Mutating an antibody Fv against a DUF1876 domain-containing protein from Actinomycetes

Target sequence: MSSSHQTWKTKIDIEDEGRSCRAEARLQGKTSRGLVGEGSAQAKPGDEYDAAIGHELAAARALSDLSYQLLYQGARDIEAHTHQEVTELRER

Starting heavy (HC) and light (LC) chains, each numbered sequentially: VH: EVKLVESGGGLGQPGGSLRLSCATSGFAFSLYDMNWARQPPGKALEWLGFIRNSYFGGTTEYSASVKGRFTISRDNSQGILYLQMNTLRAEDSATYYCARLVRHELNYWGQGTSVTVSS VL: DVLMTQTPLSLPVSLGDQASISCRFSQSSFQYEPPPKVEWYLQKSGQSPKLLIYKTSNRASGVPDRFSGSGSGTDFTLKISRVEAEDLGVYYCFQSSDHSATFGGGTKLEIK

Here is the predicted structure of the unmutated complex.
Amino acid sequence: MSSSHQTWKTKIDIEDEGRSCRAEARLQGKTSRGLVGEGSAQAKPGDEYDAAIGHELAAARALSDLSYQLLYQGARDIEAHTHQEVTELRER
Amino acid sequence: EVKLVESGGGLGQPGGSLRLSCATSGFAFSLYDMNWARQPPGKALEWLGFIRNSYFGGTTEYSASVKGRFTISRDNSQGILYLQMNTLRAEDSATYYCARLVRHELNYWGQGTSVTVSS
Amino acid sequence: DVLMTQTPLSLPVSLGDQASISCRFSQSSFQYEPPPKVEWYLQKSGQSPKLLIYKTSNRASGVPDRFSGSGSGTDFTLKISRVEAEDLGVYYCFQSSDHSATFGGGTKLEIK
């Protein structure tokens, strides 16, 4: 009848505090595990804080962390599903 | 269960080379970054470097103390991590550990292999 | 490279005492580096290190709640509310980034 379709969304929340910025990248979706990646950026003492730079770098790092969290979750799910370690050597 | 087993330690000569191996089992090796660390007798742990998983390029980073002398590599098909130690120095004498270190609670260490560098 | 200073180097205690271990590291000179977070490890004699705390304050699975981690900026603390015999050994703080990692110099927790 119809094909299966899944949509996941990433919501990035960004908060500045003084000379630093913190970002959370939250994975959202019916079938997602609700994983959260975190990232941050901090201007050196004595330098002016540019919020645009802080936001860009913190968000990029949050997305990178979320990518790692997804990879680790996938690895764990594969390992649990197969009841075996997943390496090219395990099958020889 | 996750296992990491180092081998290849022993006696080395100053200026010489040794190659350490870390045999892994119980996890999807190619999906994880892998690390080397060492501990001289009676001294603190020292991180040496890591090699990224294949999905993030398999690239390496090293501590300043070993950069240019040591090389980390991996064989994802066999699940083996390597440390090539060149230009050995007396201060390289230590127990060497391989480790799976993530910024989460799922960190695993091998039992270590001893390296002694003498004149 | 990040310089980490861990204090004290030796911490003699009686069983049941509170213990506090400090880890401080240099701020990076590179603009917009992340504020650091630390892990804490315990290494007992003849054993490999064991993770106690990750991301500054989260206890690893199976770690008793008498262990707590805290800190921000460049100053981080591990506290043990009531030291037990199984807690003796050497404690290390650990910090990592996308490009490097560093252990602190260690703190030996030992009986007076």

All structures and outcomes here come from computational prediction, with no assay behind them.

Design 1 combines HC Leu31 to Asp with LC Ser100 to Thr, and the predicted verdict is strongly detrimental. Leu31 in CDR-H1 rests against target Leu71, while Ser100 makes no consistent contact. The variant has no reliable modelled pose. Placing a charge against leucine is a plausible cause, though the two mutations are not separated.

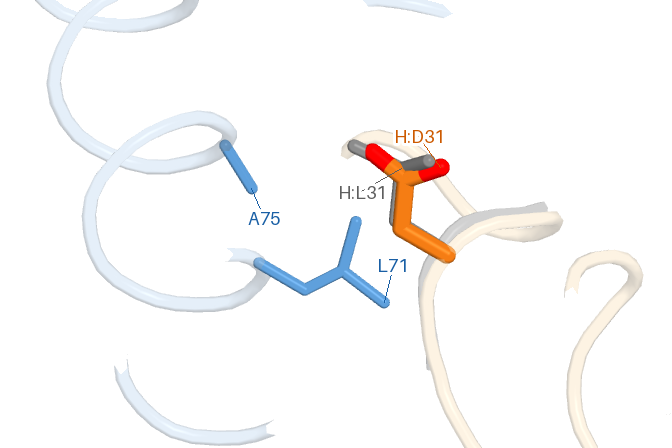
HC Leu31 to Asp, overlaid on the parent pose near target Leu71 and Ala75, with the old side chain gray, the new one orange and target residues blue. In every panel, a dashed line is a polar contact in that particular model; the text follows the consensus of the predictions, so the two can differ.

Design 2 carries HC Phe27 to Met and LC Tyr32 to Thr, and predicted binding holds. Both residues at HC 27 only graze the target. LC Tyr32 in CDR-L1 nestles among target Ala41, Ala43, Tyr49, Ile53, Gly54 and Leu57, whereas Thr just brushes Arg61. The pose shifts, and a new hydrogen bond from HC Tyr32 to target Glu79 may help compensate.

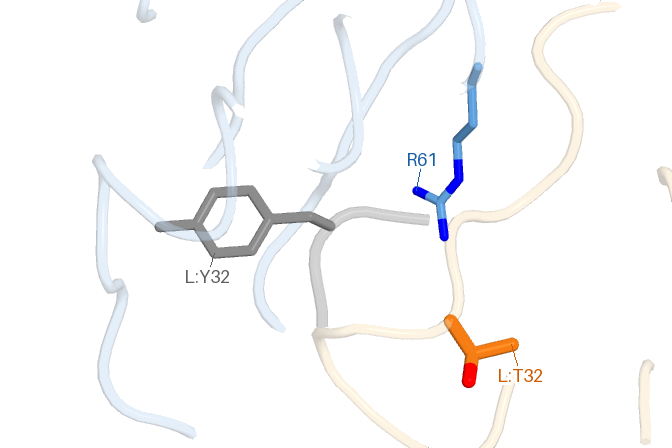
LC Tyr32 to Thr near target Arg61, with the parent overlaid on the new pose.

Design 3, HC Phe56 to Ile with LC Tyr32 to Val, is evaluated next, and the predicted call is unfavorable. Phe56 in CDR-H2 lies against target Tyr68, so each chain loses an aromatic interface residue. The placement becomes uncertain, perhaps because both patches are disturbed at once.

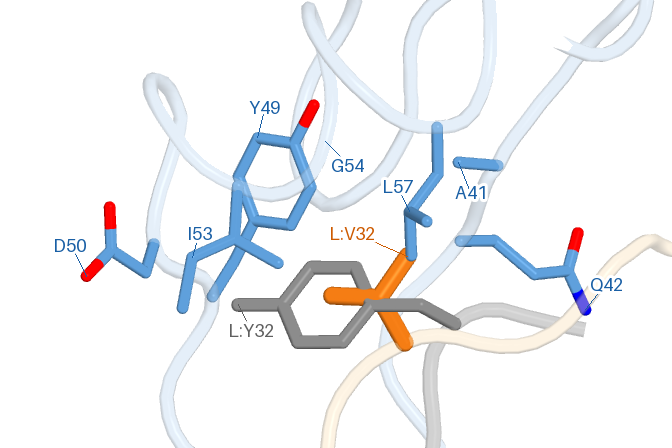
LC Tyr32 to Val beside target Ala41, Tyr49, Ile53 and Leu57.

In design 4, the predicted effect of HC Gly26 to Tyr with LC Tyr32 to Val leaves engagement comparable to the parent sequence. HC 26 loses its backbone hydrogen bond to target Glu85, and Val32 keeps only a backbone bond to target Arg61. Again the pose shifts and HC Tyr32 reaches target Glu79. Losing the LC tyrosine seems tolerable when the heavy chain finds other contacts.

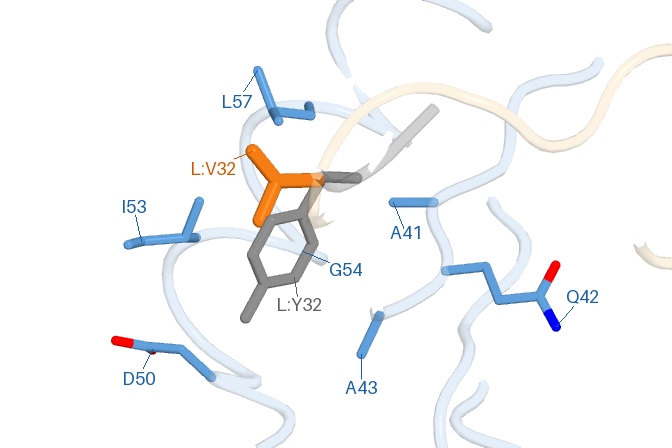
LC Tyr32 to Val beside target Ala41, Ala43, Ile53 and Leu57.

Design 5, HC Tyr32 to Ile, is set against the parent sequence, and its predicted binding is superior. Both side chains contact target Tyr72, so that contact alone does not explain the gain. Nearby adjustments may: HC Ser30 now hydrogen bonds to the backbone of target Leu89, and HC Tyr55 meets target Tyr68 and Glu91. This becomes the parent sequence.

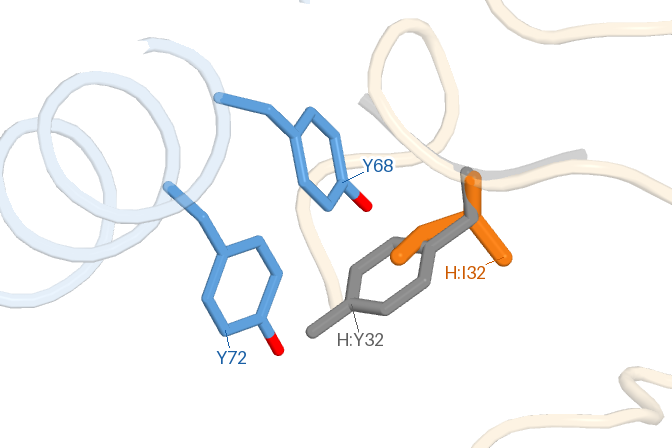
HC Tyr32 to Ile near target Tyr68 and Tyr72, with the parent overlaid on the new pose.

Design 6 is HC Ser54 to His, and the predicted verdict is inconsequential. Either residue only skims target Glu91, suggesting that this CDR-H2 position is peripheral.

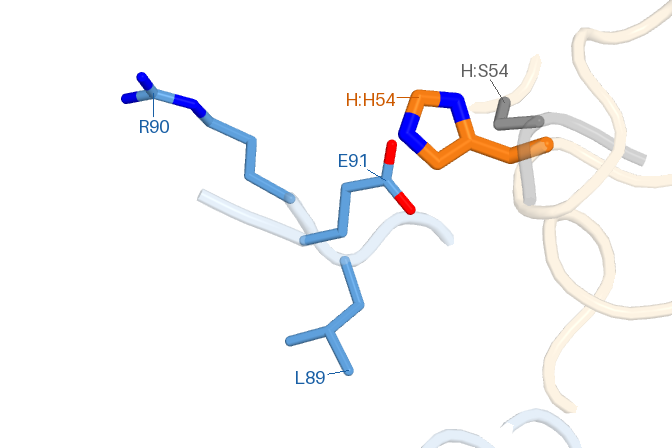
HC Ser54 to His near target Leu89, Arg90 and Glu91.

With LC Tyr32 to Phe and LC Glu33 to His in design 7, predicted binding worsens sharply. In the parent, both positions pair backbone to backbone with target Gln42, and Tyr32 also hydrogen bonds to the backbone of target Asp50. No dependable pose emerges. Phe lacks the hydroxyl, but Thr and Val were tolerated in some earlier combinations, so His33 or the pairing could be responsible.

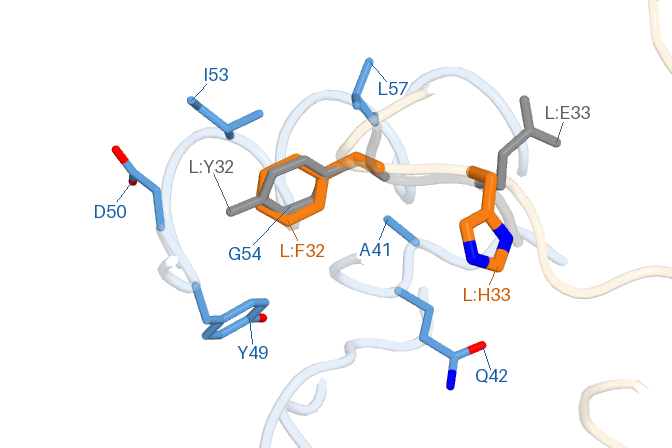
LC Tyr32 to Phe and Glu33 to His near target Gln42, Tyr49, Asp50 and Leu57.

Design 8 pairs HC Phe29 to Arg with HC Tyr55 to Leu, and the computed call is neutral. Arg29 trades a backbone bond with target Thr87 for a salt bridge to Glu85. Leu55 gives up a hydrogen bond to target Ser67 but adds nonpolar contact with Leu71. HC Ser30 also loses its hydrogen bonds, and the changes appear to cancel.

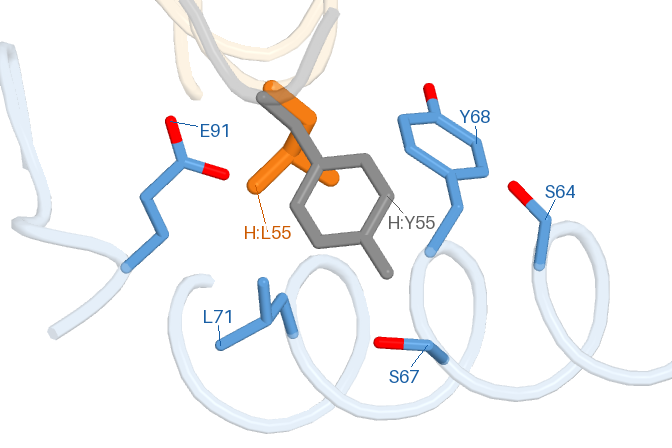
HC Tyr55 to Leu beside target Ser67, Tyr68, Leu71 and Glu91.

For design 9, LC Phe30 to Arg, predicted target engagement is comparable to the parent sequence. Both side chains make only glancing contact with target Lys44, probably too little for the added charge to matter.

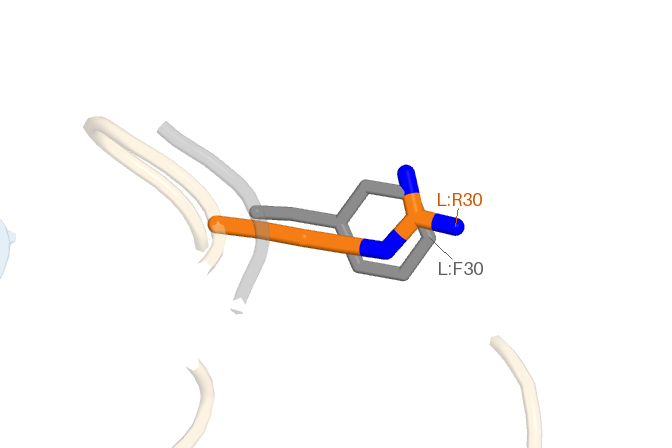
LC Phe30 to Arg, with no target residue close enough to draw.

Design 10, HC Ser30 to Met with HC Asn53 to Lys, is indistinguishable from the parent sequence in predicted binding. Met30 lies along target Val86 to Leu89 but gives up serine's hydrogen bonds, while Lys53 makes fuller contact with target Tyr68. The extra packing seems only to offset the lost polar contacts.

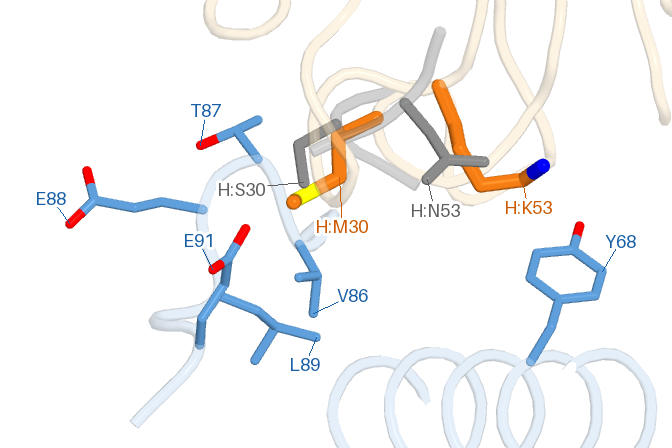
HC Ser30 to Met and Asn53 to Lys near target Tyr68 and Val86 to Leu89.

Design 11 joins HC Ile32 to Thr with HC Ser54 to Gly, and the modelled verdict is inconsequential. The smaller Thr loosens contact with target Tyr72, and Gly54 stays marginal beside target Glu91. The contacts do not explain why the looser fit costs nothing evident.

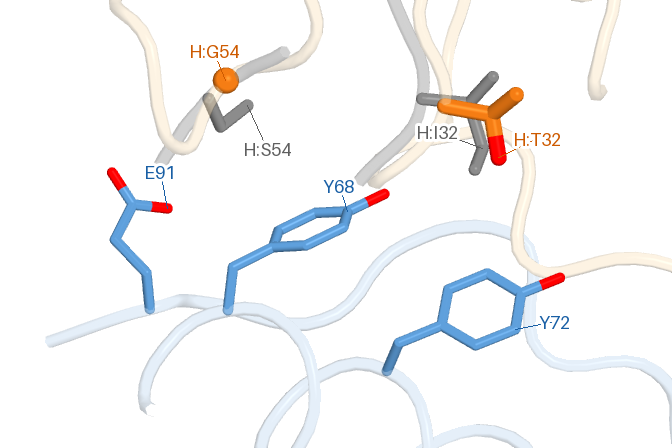
HC Ile32 to Thr and Ser54 to Gly near target Tyr68, Tyr72 and Glu91.

Predicted binding with LC Gln31 to Tyr, design 12, holds. The ring keeps contact with target Lys44 but drops glutamine's hydrogen bond to Asp47. Neighboring LC Tyr32 gains packing against target Gln42, possibly balancing the loss.

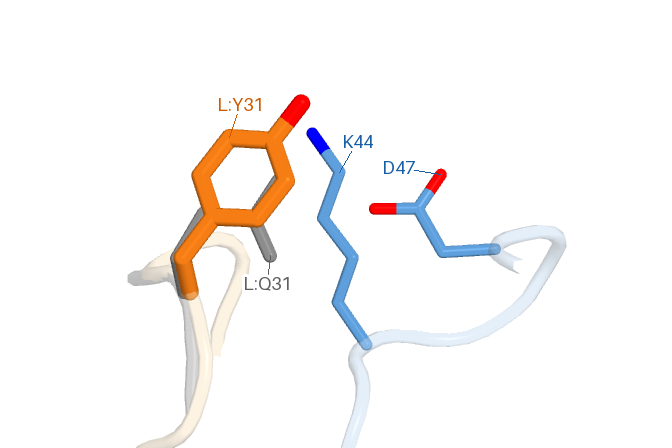
LC Gln31 to Tyr beside target Lys44 and Asp47.

Design 13, HC Leu101 to Gln with LC Pro35 to Ile, is evaluated, and the predicted call is favorable. Neither residue at HC 101 contacts the target consistently. Pro35 sits against target Ser40, Ala41 and Gln42, whereas Ile spreads across the strands to Ser20 and Arg22 and forms a backbone hydrogen bond to Ser40. Isoleucine suits a sheet surface and supplies the backbone NH that proline lacks, making it the likelier contributor, though it is not tested alone. Both mutations enter the parent sequence.

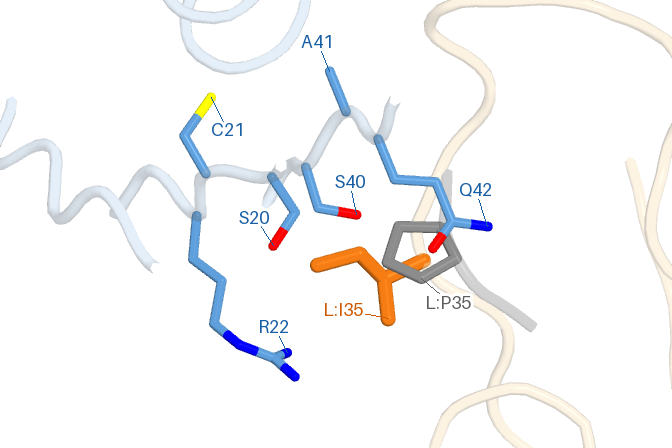
LC Pro35 to Ile beside target Ser20, Arg22, Ser40 and Gln42.

In design 14, with LC Tyr32 to Thr and LC Lys37 to Trp, predicted engagement is reduced relative to the parent sequence. Thr32 touches target Ala41 and Leu57 but no longer Tyr49, Ile53 or Gly54. Trp37 moves out of steady contact, removing a salt bridge to target Glu38 along with a possible repulsion from Arg22. Since Thr32 was tolerated before, the lost salt bridge may contribute.

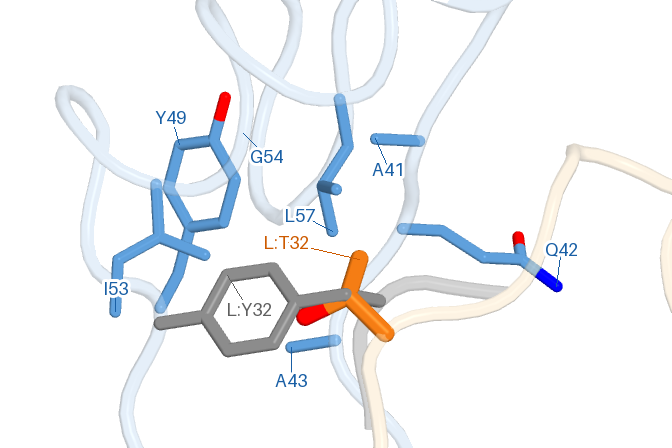
LC Tyr32 to Thr near target Ala41, Tyr49, Ile53 and Leu57.

Design 15, HC Ile32 to Tyr with LC Gln31 to Ser, is set against the parent sequence and is predicted to bind better. The restored tyrosine spans target Tyr72 and Ala75 and hydrogen bonds to Glu79, a bond it lacked at the start. Ser31 sheds glutamine's packing but hydrogen bonds to target Asp47 and the Lys44 backbone. HC Asp33 and Phe56 also gain contacts with target Tyr68. Given design 5, the preferred residue at HC 32 seems to depend on context. Both mutations are carried forward.

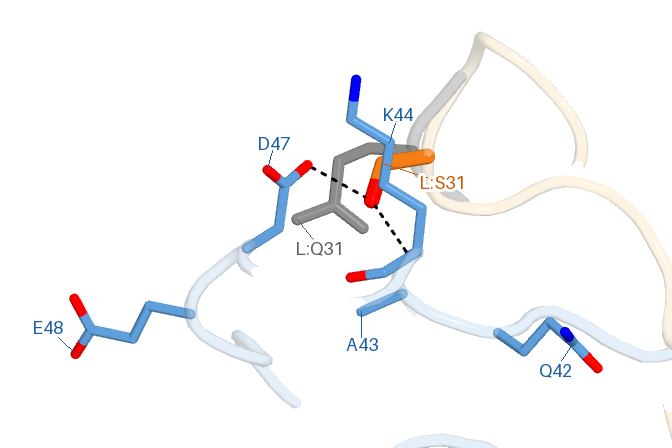
LC Gln31 to Ser beside target Lys44, Asp47 and Glu48.

Design 16 combines HC Phe56 to Glu with LC Ser31 to Tyr, and the predicted verdict is detrimental. Phe56 covers target Ser67, Tyr68 and Leu71, while Glu reaches only Tyr68, which also loses contact with HC Asp33. Tyr31 forfeits both of serine's hydrogen bonds. Tyrosine there was neutral against glutamine, so a charge on the largely nonpolar helix face is a reasonable suspect, without being isolated.

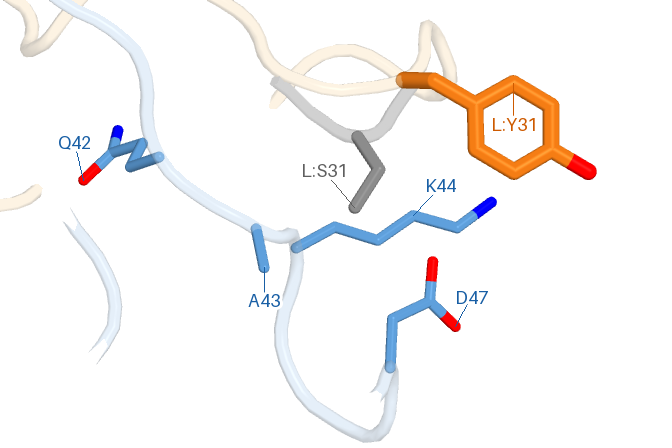
LC Ser31 to Tyr near target Lys44 and Asp47.

With HC Tyr55 to Val and HC Arg103 to Asn in design 17, predicted binding improves. Val55 preserves contact with target Leu71 using less bulk. In CDR-H3, Asn103 exchanges a salt bridge with target Asp65 for a hydrogen bond to Gln69 and keeps the backbone bond to Tyr72. HC Tyr32 also settles against target Glu79. Shorter side chains may let the loops seat better on the helix, though neither mutation can be credited separately. Both are kept.

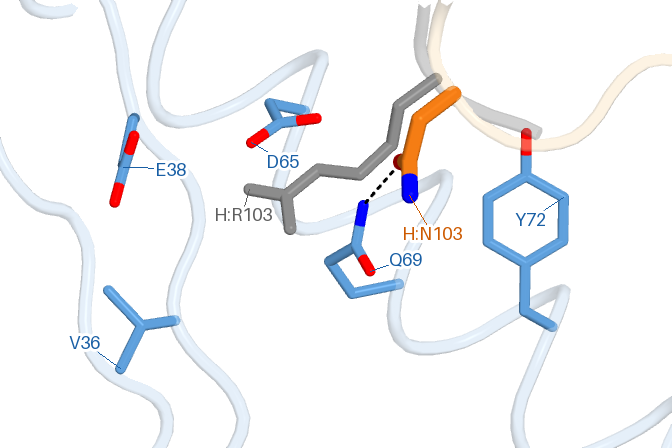
HC Arg103 to Asn near target Asp65, Gln69 and Tyr72.

Design 17 is the best overall, with a confidently modelled interface and predicted binding far better than at the start. It differs by HC Val55, Gln101 and Asn103 and LC Ser31 and Ile35.

Final sequence: VH: EVKLVESGGGLGQPGGSLRLSCATSGFAFSLYDMNWARQPPGKALEWLGFIRNSVFGGTTEYSASVKGRFTISRDNSQGILYLQMNTLRAEDSATYYCARQVNHELNYWGQGTSVTVSS VL: DVLMTQTPLSLPVSLGDQASISCRFSQSSFSYEPIPKVEWYLQKSGQSPKLLIYKTSNRASGVPDRFSGSGSGTDFTLKISRVEAEDLGVYYCFQSSDHSATFGGGTKLEIK

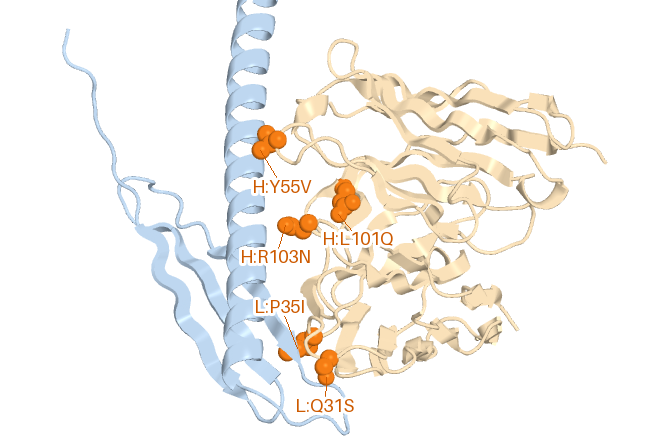
The final complex, with the target pale blue, the binder pale orange and side chains that differ from the start as orange spheres.

The predictions favor a binder that holds two patches. On the target helix bearing Tyr68, Leu71, Tyr72 and Ala75, they favor nonpolar side chains at HC 31, 55 and 56, including an aromatic ring at 56. Polar groups complete this patch in the final model: HC Tyr32 bonds to target Glu79, HC Asp33 to Tyr68 and HC Asn103 to Gln69.

On the second patch, they favor LC Tyr32 among target Tyr49, Ile53, Gly54 and Leu57, backbone pairing of LC 32 and 33 with target Gln42, and a branched nonpolar residue at LC 35 over the strands. A small polar residue at LC 31 suits the target's Lys44 to Asp47 loop, and lysines at LC 37 and 55 complement target Glu38.

Judging from paired mutations, the predictions disfavor acidic residues at HC 31 or 56, and replacing LC Tyr32 together with LC Glu33, LC Lys37 or HC Phe56. The substitutions tried at the peripheral HC 54 and LC 30 offer no predicted gain.